The target is a tetratricopeptide repeat protein from Weeksellaceae.

Target sequence: MKYILSVCLFLSAFFSYGQNYPFATEFVNGKIILKDLSELDGQIKWYPSQNDKLHFKSDKKAKPTKYTPDDITSFSVENLKFVPLYNFKAYADNYALVGTPTKITETFGEVVSEGKFNIYFTSIRGYNPIARTLEDYPNFVFQDANDAEKKLYAYPYRIRMKEKKYEKAKEDLYILFKDYPEIIDKIKAFKKENDFLEIIKMIEDINK

Starting binder sequence: SELLKQLKDAYEVVQNRYDSNLGYMEIMKFRKAPKFAEAYKKLVEKNKAQLDILKPLIEEAERLE

Folding the sequences together gives this model.
């Protein structure tokens, strides 16, 4: 009986704090480029979620202005640049209530590479009933820059999913990279624990 | 048992956080954002320490059952 209370308190400390995301919870210095191309320098806070807006303050005492992806051409924090992303499916773990894959209507993604294939990095957020908290699920997002429909294809990055789920995620990349058999061969050989950034570097070389 | 289940659930949660934070740390280093990479590194170290605590507790709970 005494040990049960101690274990409950111990476990509560493990669950008492949700997943940390450095620029999601604090305002940081940044810049917004609006759709009219005007620039705003100030303080930015953005929590990666389909429904969360970008919060902006012109100074530390101002009330925040909220922007949607439709309002913004891009925003930057440190040396990272973020752009609107629309209408794609992304991945979470098997237990998240959002499901996997899940539809993302609008969000922002970090620009990793631009060229023949655009590469973005973003996170989705889903309630996990085991953890009883919102968890972050990172995804790379790919696009053929010449595709008339501008379709986005996501791939999970370091998300705990079964290997069959990873193989299903690879099928979208086979479609995207159909003309690049060396990349397809690398993706087919990829295991979930391999460094996916090697594949990203191969695509960056194409973009050069 | 209830204790073992709670310990395993906690381990799974922390493992998912570890994987996600490690992913963010790696991409921030790849994009040369060292301030954010350092923040994620601290979270990764915290998650690893939590896993190191949970694993022997799970093993002991399994031995008692």
């Amino acid at each position: 009986m005494k040990y049960i209370l101690s274990v409950c308190l111990f476990l509560s400390a493990f669950f008492s704090y949700g997943q940390n995301y450095p620029f999601a919870t604090e305002f940081v210095n940044g810049k917004i480029i609006l759709k009219d191309l005007s620039e705003l320098d100030g303080q930015i806070k953005w929590y990666p979620s389909q429904n969360d807006k970008l919060h902006f303050k012109s100074d530390k005492k101002a009330k925040p202005t909220k922007y949607t992806p439709d309002d913004i051409t891009s925003f930057s924090v440190e040396n990272l640049k973020f752009v609107p992303l629309y209408n794609f499916k992304a991945y979470a773990d098997n237990y998240a209530l959002v499901g996997t894959p899940t539809k993302i209507t609008e969000t922002f993604g970090e620009v990793v590479s631009e060229g023949k294939f655009n590469i973005y990095f973003t996170s989705i957020r889903g309630y996990n009933p085991i953890a009883r908290t919102l968890e972050d699920y990172p995804n790379f997002v790919f696009q053929d820059a010449n595709d008339a429909e501008k379709k986005l294809y996501a791939y999970p990055y370091r998300i705990r999913m079964k290997e069959k789920k990873y193989e299903k995620a690879k099928e979208d990349l086979y479609i995207l990279f159909k003309d690049y058999p060396e990349i397809i061969d690398k993706i087919k050989a990829f295991k979930k624990e391999n460094d996916f950034l090697e594949i990203i570097k191969m695509i960056e070389d194409i973009n050069k | 048992s209830e204790l073992l289940k709670q310990l395993k659930d906690a381990y799974e949660v922390v493992q998912n956080r570890y994987d996600s934070n490690l992913g963010y740390m790696e991409i921030m280093k790849f994009r040369k954002a060292p301030k954010f990479a350092e923040a994620y590194k601290k979270l990764v170290e915290k998650n690893k320490a939590q896993l190191d605590i949970l694993k022997p507790l799970i093993e002991e709970a399994e031995r008692l059952e």

All structures described here, and every gain, loss or lack of change in binding, come from computation rather than measurement.

## Candidate 1

How does I27Y/F36Y, one change in each binder helix, compare with the starting design?

Result: It is predicted to bind better and becomes the incumbent. Y27 keeps the isoleucine's contacts with target F121 and F140, reaches V112 and hydrogen bonds to E110. Y36 stays against target F23, E78 and L80 but loses P22 and V77. A ring with a polar tip plausibly suits the mixed surface around position 27, though neither change is tested alone.

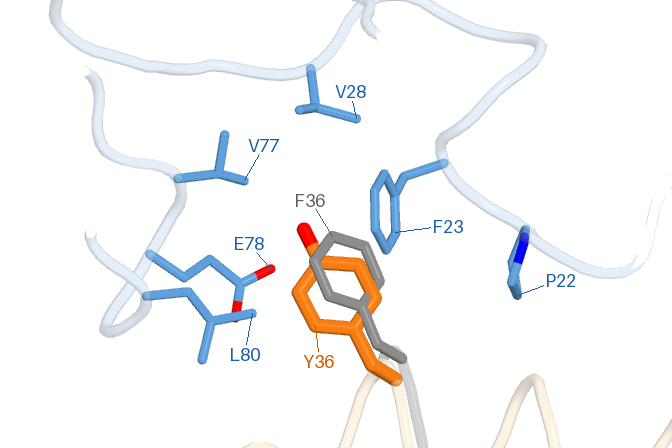
F36Y near target F23, E78 and L80, with the old side chain in gray, the new one in orange and target residues in blue. Each close-up shows one of several predicted models, with close polar atoms joined by dashes; the discussion ignores those that don't recur across predictions.

## Candidate 2

What does F30Y, in helix 1, do to the incumbent?

Result: Computed binding goes up, and Y30 is carried forward. The ring still lies against target L197, I200 and E204, giving up K201, and its new hydroxyl hydrogen bonds to E204. That bond is the likely gain, since it comes with the hydrophobic contacts largely intact.

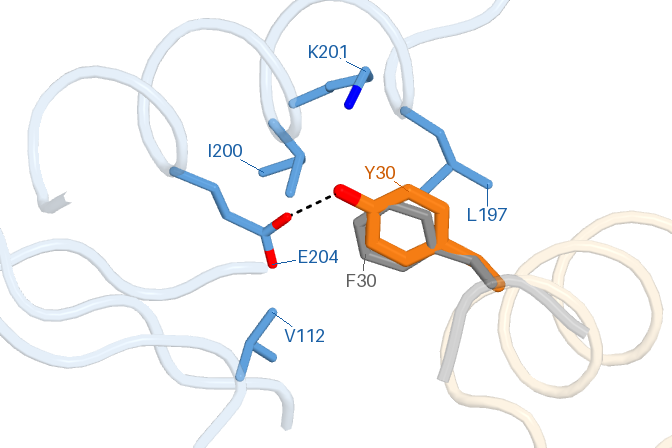
F30Y beside target L197, I200, K201 and E204.

## Candidate 3

What follows from E12L/Y27D, both in helix 1?

Result: The pair is predicted to weaken binding greatly and is dropped. No reliable bound arrangement emerges, so the new contacts are unknown. Leucine cannot keep E12's salt bridge to target R160. Aspartate would remove the ring from target V112, F121 and F140 and bring negative charge toward E110. Either change could contribute.

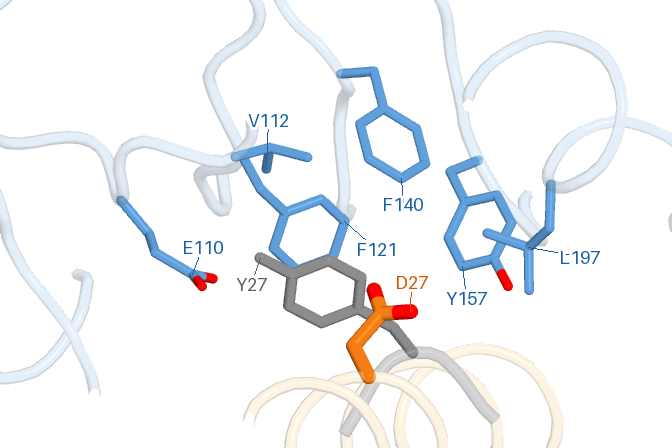
Y27D with target E110, V112, F121 and F140.

## Candidate 4

How does the binder fare with A10L/N21D in helix 1?

Result: Predicted binding is sharply reduced, so the incumbent stays. A10 sits snugly against target L11 and F15, whereas leucine only grazes L11, I130 and A131. D21 loses the asparagine's faint touch on target Q19, and binder Y24 loses its hydrogen bond to S123. Leucine may be too large here and shift the helix, but its effect cannot be separated from N21D.

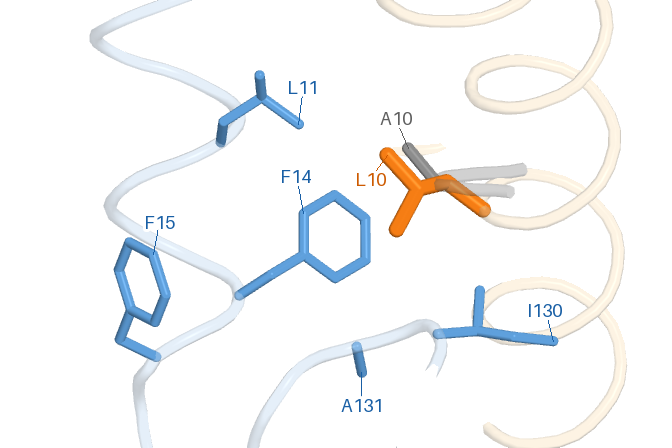
A10L among target L11, F14, F15, I130 and A131.

## Candidate 5

What is the effect of N16M/S20R, a turn apart in helix 1?

Result: This candidate is predicted to bind better and takes over as the incumbent. S20 only brushes the target, but R20 forms salt bridges with D93 and E135, hydrogen bonds to the D136 backbone and lies along Y137 and P138. M16 keeps the asparagine's contact with target R160 and adds D93 and Y95. Longer side chains seem to bridge a gap here, with arginine complementing the acidic patch, though the credit belongs to the pair.

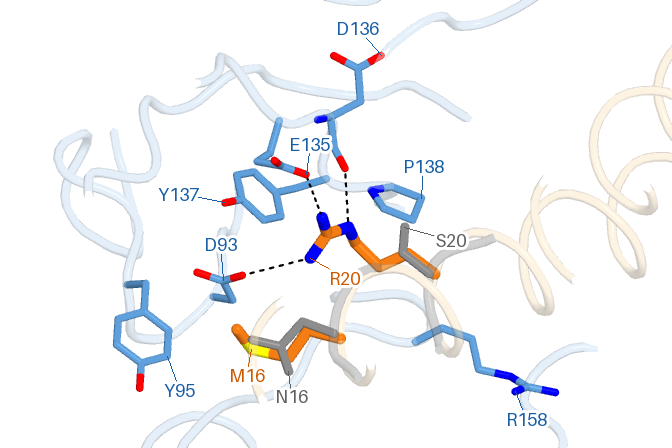
S20R and N16M near target D93, Y95, E135, D136, Y137 and P138.

## Candidate 6

Does Q50E, in helix 2, alter the picture?

Result: Predicted binding is essentially unchanged, and Q50 is retained. The glutamine rests on target F14 and hydrogen bonds to its backbone, while glutamate merely skims F14 and S16. That bond apparently contributes little.

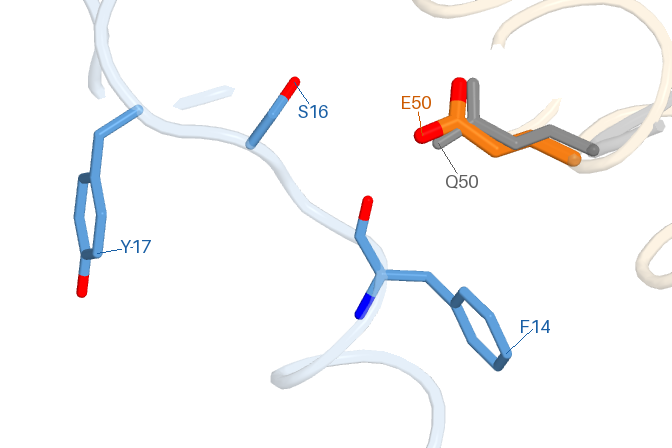
Q50E near target F14, S16 and Y17.

## Candidate 7

Where does M16W/Y27R, in helix 1, stand against the incumbent?

Result: Computed binding goes down, and neither change is kept. R27 forms a salt bridge with target E110, hydrogen bonds to Y21 and still meets F121 and F140, but loses V112. W16 trades target D93 and Y95 for E135 and Y137, and binder D19 loses its salt bridge to R160. Arginine may fill its site less well than tyrosine, or the bulky tryptophan may disturb its neighbors.

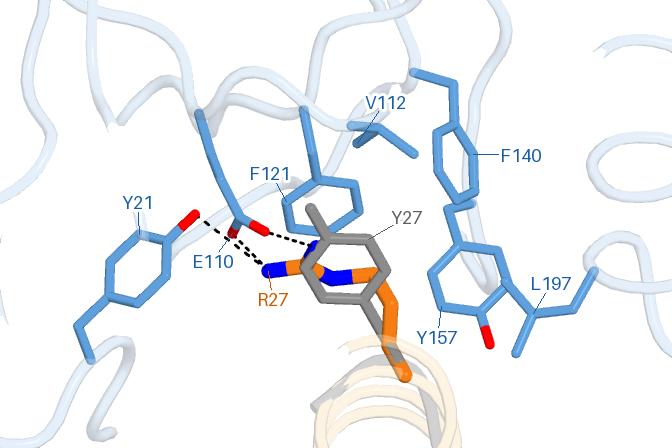
Y27R among target Y21, E110, V112, F121 and F140.

## Candidate 8

What happens with L7K/R20Q in helix 1?

Result: The pair is predicted to impair binding and is set aside. K7 makes firmer contact with target L11 than leucine does. Q20, however, offers only a hydrogen bond to target Q19 in place of arginine's network with D93, E135 and D136 through P138. Losing the positive charge there is the likelier cause, although it is not isolated.

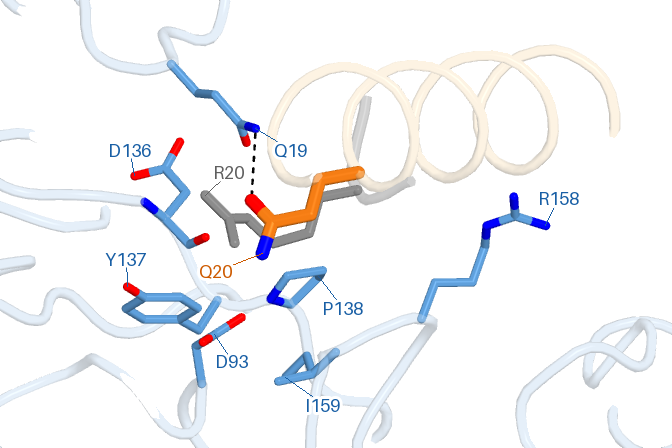
R20Q with target Q19, D93, D136, Y137 and P138.

## Candidate 9

What does L43K do in helix 2?

Result: Computed binding stays about level, so the incumbent stands. L43 has no consistent contact with the target, and lysine only brushes N20. The position seems too peripheral for this swap to matter.

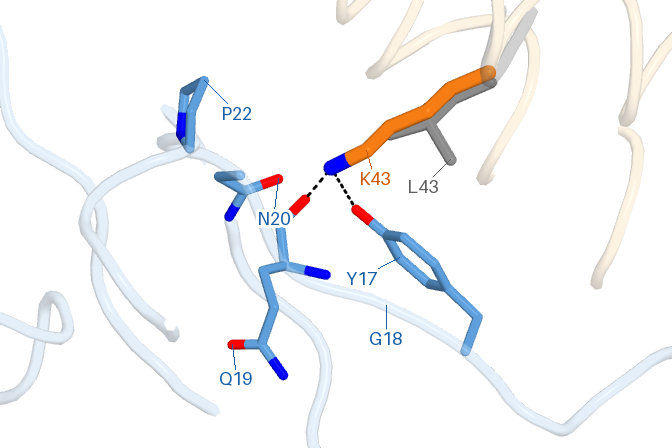
L43K near target Q19, N20 and P22.

## Candidate 10

How does R20E/E26Y, in helix 1, compare?

Result: It is predicted to bind far worse and is discarded. E20 loses arginine's contacts and puts a negative charge beside target E135. Y26 meets target I159 and avoids the glutamate's closeness to acidic D195, but forfeits the salt bridge to R158. Charge reversal at position 20 is a plausible main cause, consistent with candidate 8, though E26Y may add to the loss.

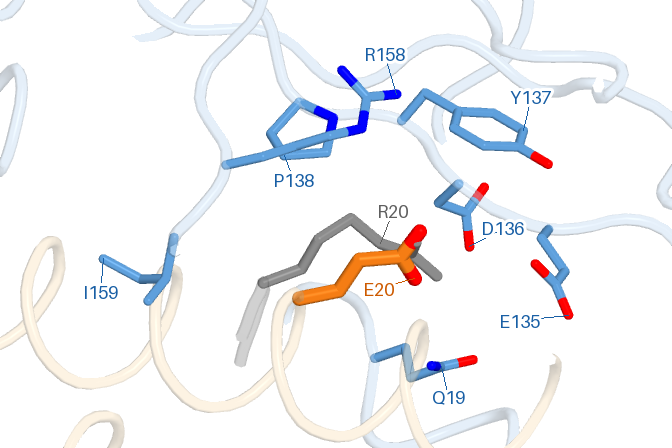
R20E near target E135, D136, Y137, P138 and R158.

## Candidate 11

Does L22Y, in helix 1, make a difference?

Result: Predicted binding is much the same, and L22 stays. Tyrosine lies against target R158, which leucine hardly reaches, but binder E26 loses its salt bridge to that arginine and its unfavorable approach to D195. These shifts may cancel.

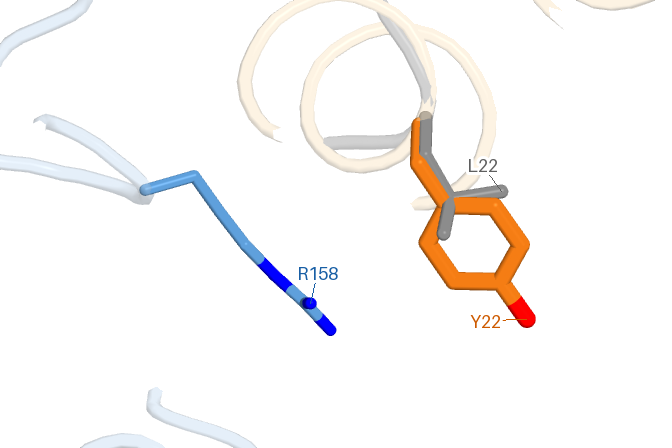
L22Y beside target R158.

## Candidate 12

What comes of E12D/R17E in helix 1?

Result: Computed binding holds roughly steady, and the incumbent remains. D12 still touches target Y95 but lacks the glutamate's hydrogen bond to it. E17 gives up a hydrogen bond to target T133 and replaces a salt bridge to E135 with a like-charge pairing. The contacts do not explain why this costs so little.

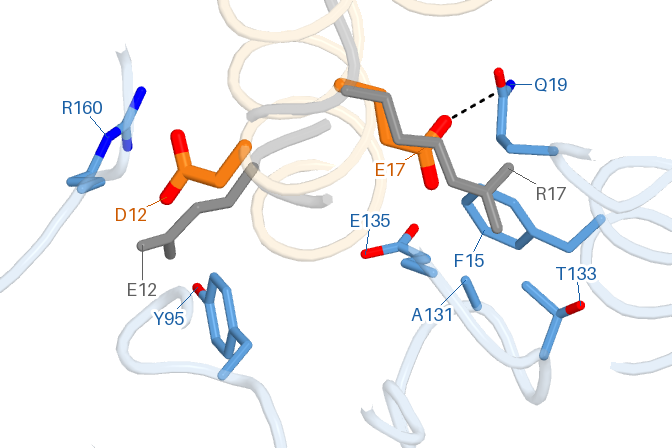
R17E and E12D with target Y95, T133, E135 and R160.

## Candidate 13

How does the design respond to Y24E/R31E in helix 1?

Result: The changes are predicted to weaken binding and are not adopted. E24 still meets target F121 and P138 but lacks tyrosine's hydrogen bond to S123. R31 makes a salt bridge to target E110, hydrogen bonds to N79 and V111, and touches V112. E31 loses these and sits near acidic E110 and E204. Repulsion and the missing ring could both contribute.

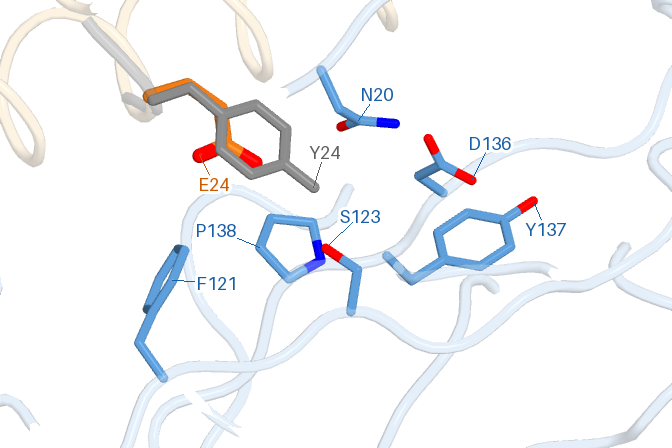
Y24E with target F121, S123 and P138.

## Candidate 14

What about R20K/L54A, one change in each helix?

Result: Predicted binding is about unchanged, so the incumbent is kept. K20 preserves the salt bridge to target E135, the hydrogen bond to the D136 backbone and the contact with P138, while losing D93 and Y137. A54 touches target F10 instead of F14. Alongside candidates 8 and 10, this suggests that a long, positive side chain matters more at position 20 than arginine itself.

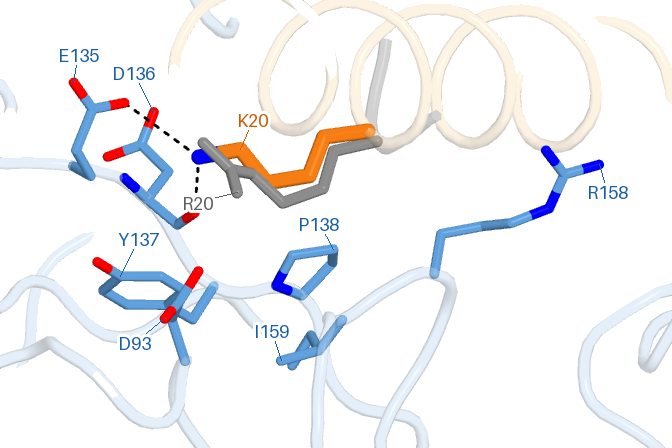
R20K near target D93, E135, D136, Y137 and P138.

## Candidate 15

What is the outcome of D9E in helix 1 with Y36D in helix 2?

Result: Computed binding goes down, and both changes are left behind. E9 touches target I130 just as aspartate does. D36 loses the ring's contacts with target F23 and L80 and brings its charge close to E78, making it the more likely, though unproven, source of the decline.

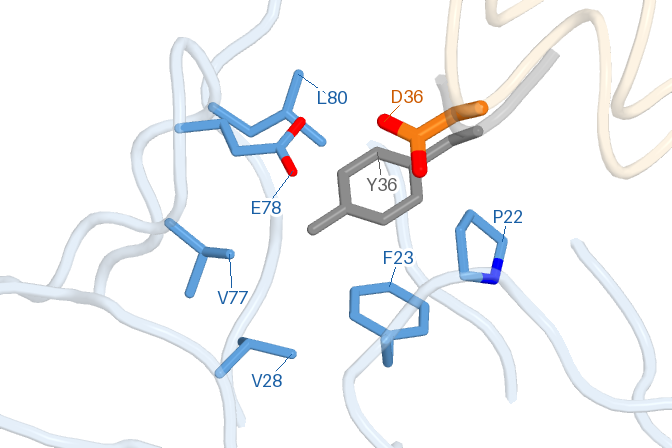
Y36D near target F23, E78 and L80.

## The overall best

Candidate 5 is the best design, carrying N16M/S20R/I27Y/F30Y/F36Y. It is predicted to bind far better than the starting design, and its interface is modelled with confidence.

Final binder sequence: SELLKQLKDAYEVVQMRYDRNLGYMEYMKYRKAPKYAEAYKKLVEKNKAQLDILKPLIEEAERLE

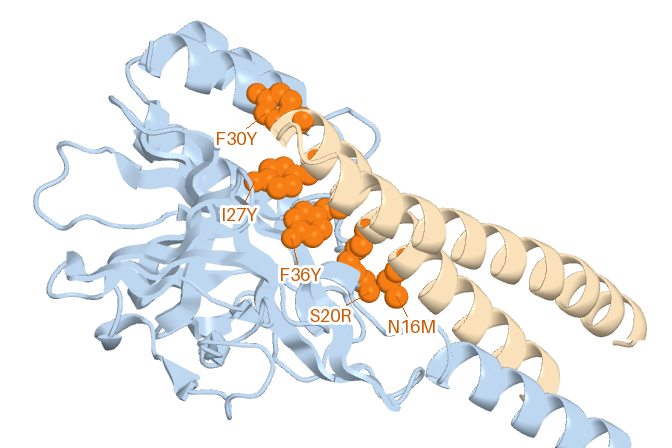
The final complex, with the target in pale blue, the binder in pale orange and side chains that differ from the start as orange spheres.

## What this target wants

The predictions favor an interface carried mainly by helix 1. They favor tyrosine at binder position 27, against target V112, F121 and F140 with a hydrogen bond to E110, and at position 30, against L197 and I200 with a hydrogen bond to E204. F30Y is the only improvement traced to a single change. Aromatic rings also appear to suit position 24, by target F121 and P138, and position 36, by F23 and L80.

They also favor long, positive side chains facing the target's acids: arginine or lysine at position 20 for E135, and arginine at 31 for E110. Methionine at 16, by target D93, Y95 and R160, and a small alanine at 10 are worth keeping.

Acidic residues at binder positions 20, 24, 27, 31 and 36 are best avoided, as are glutamine at 20, arginine at 27, tryptophan at 16 and leucine at 10, although each was tested only alongside another change. Positions 17, 22, 43, 50 and 54 tolerate the substitutions tried, with little change in predicted binding.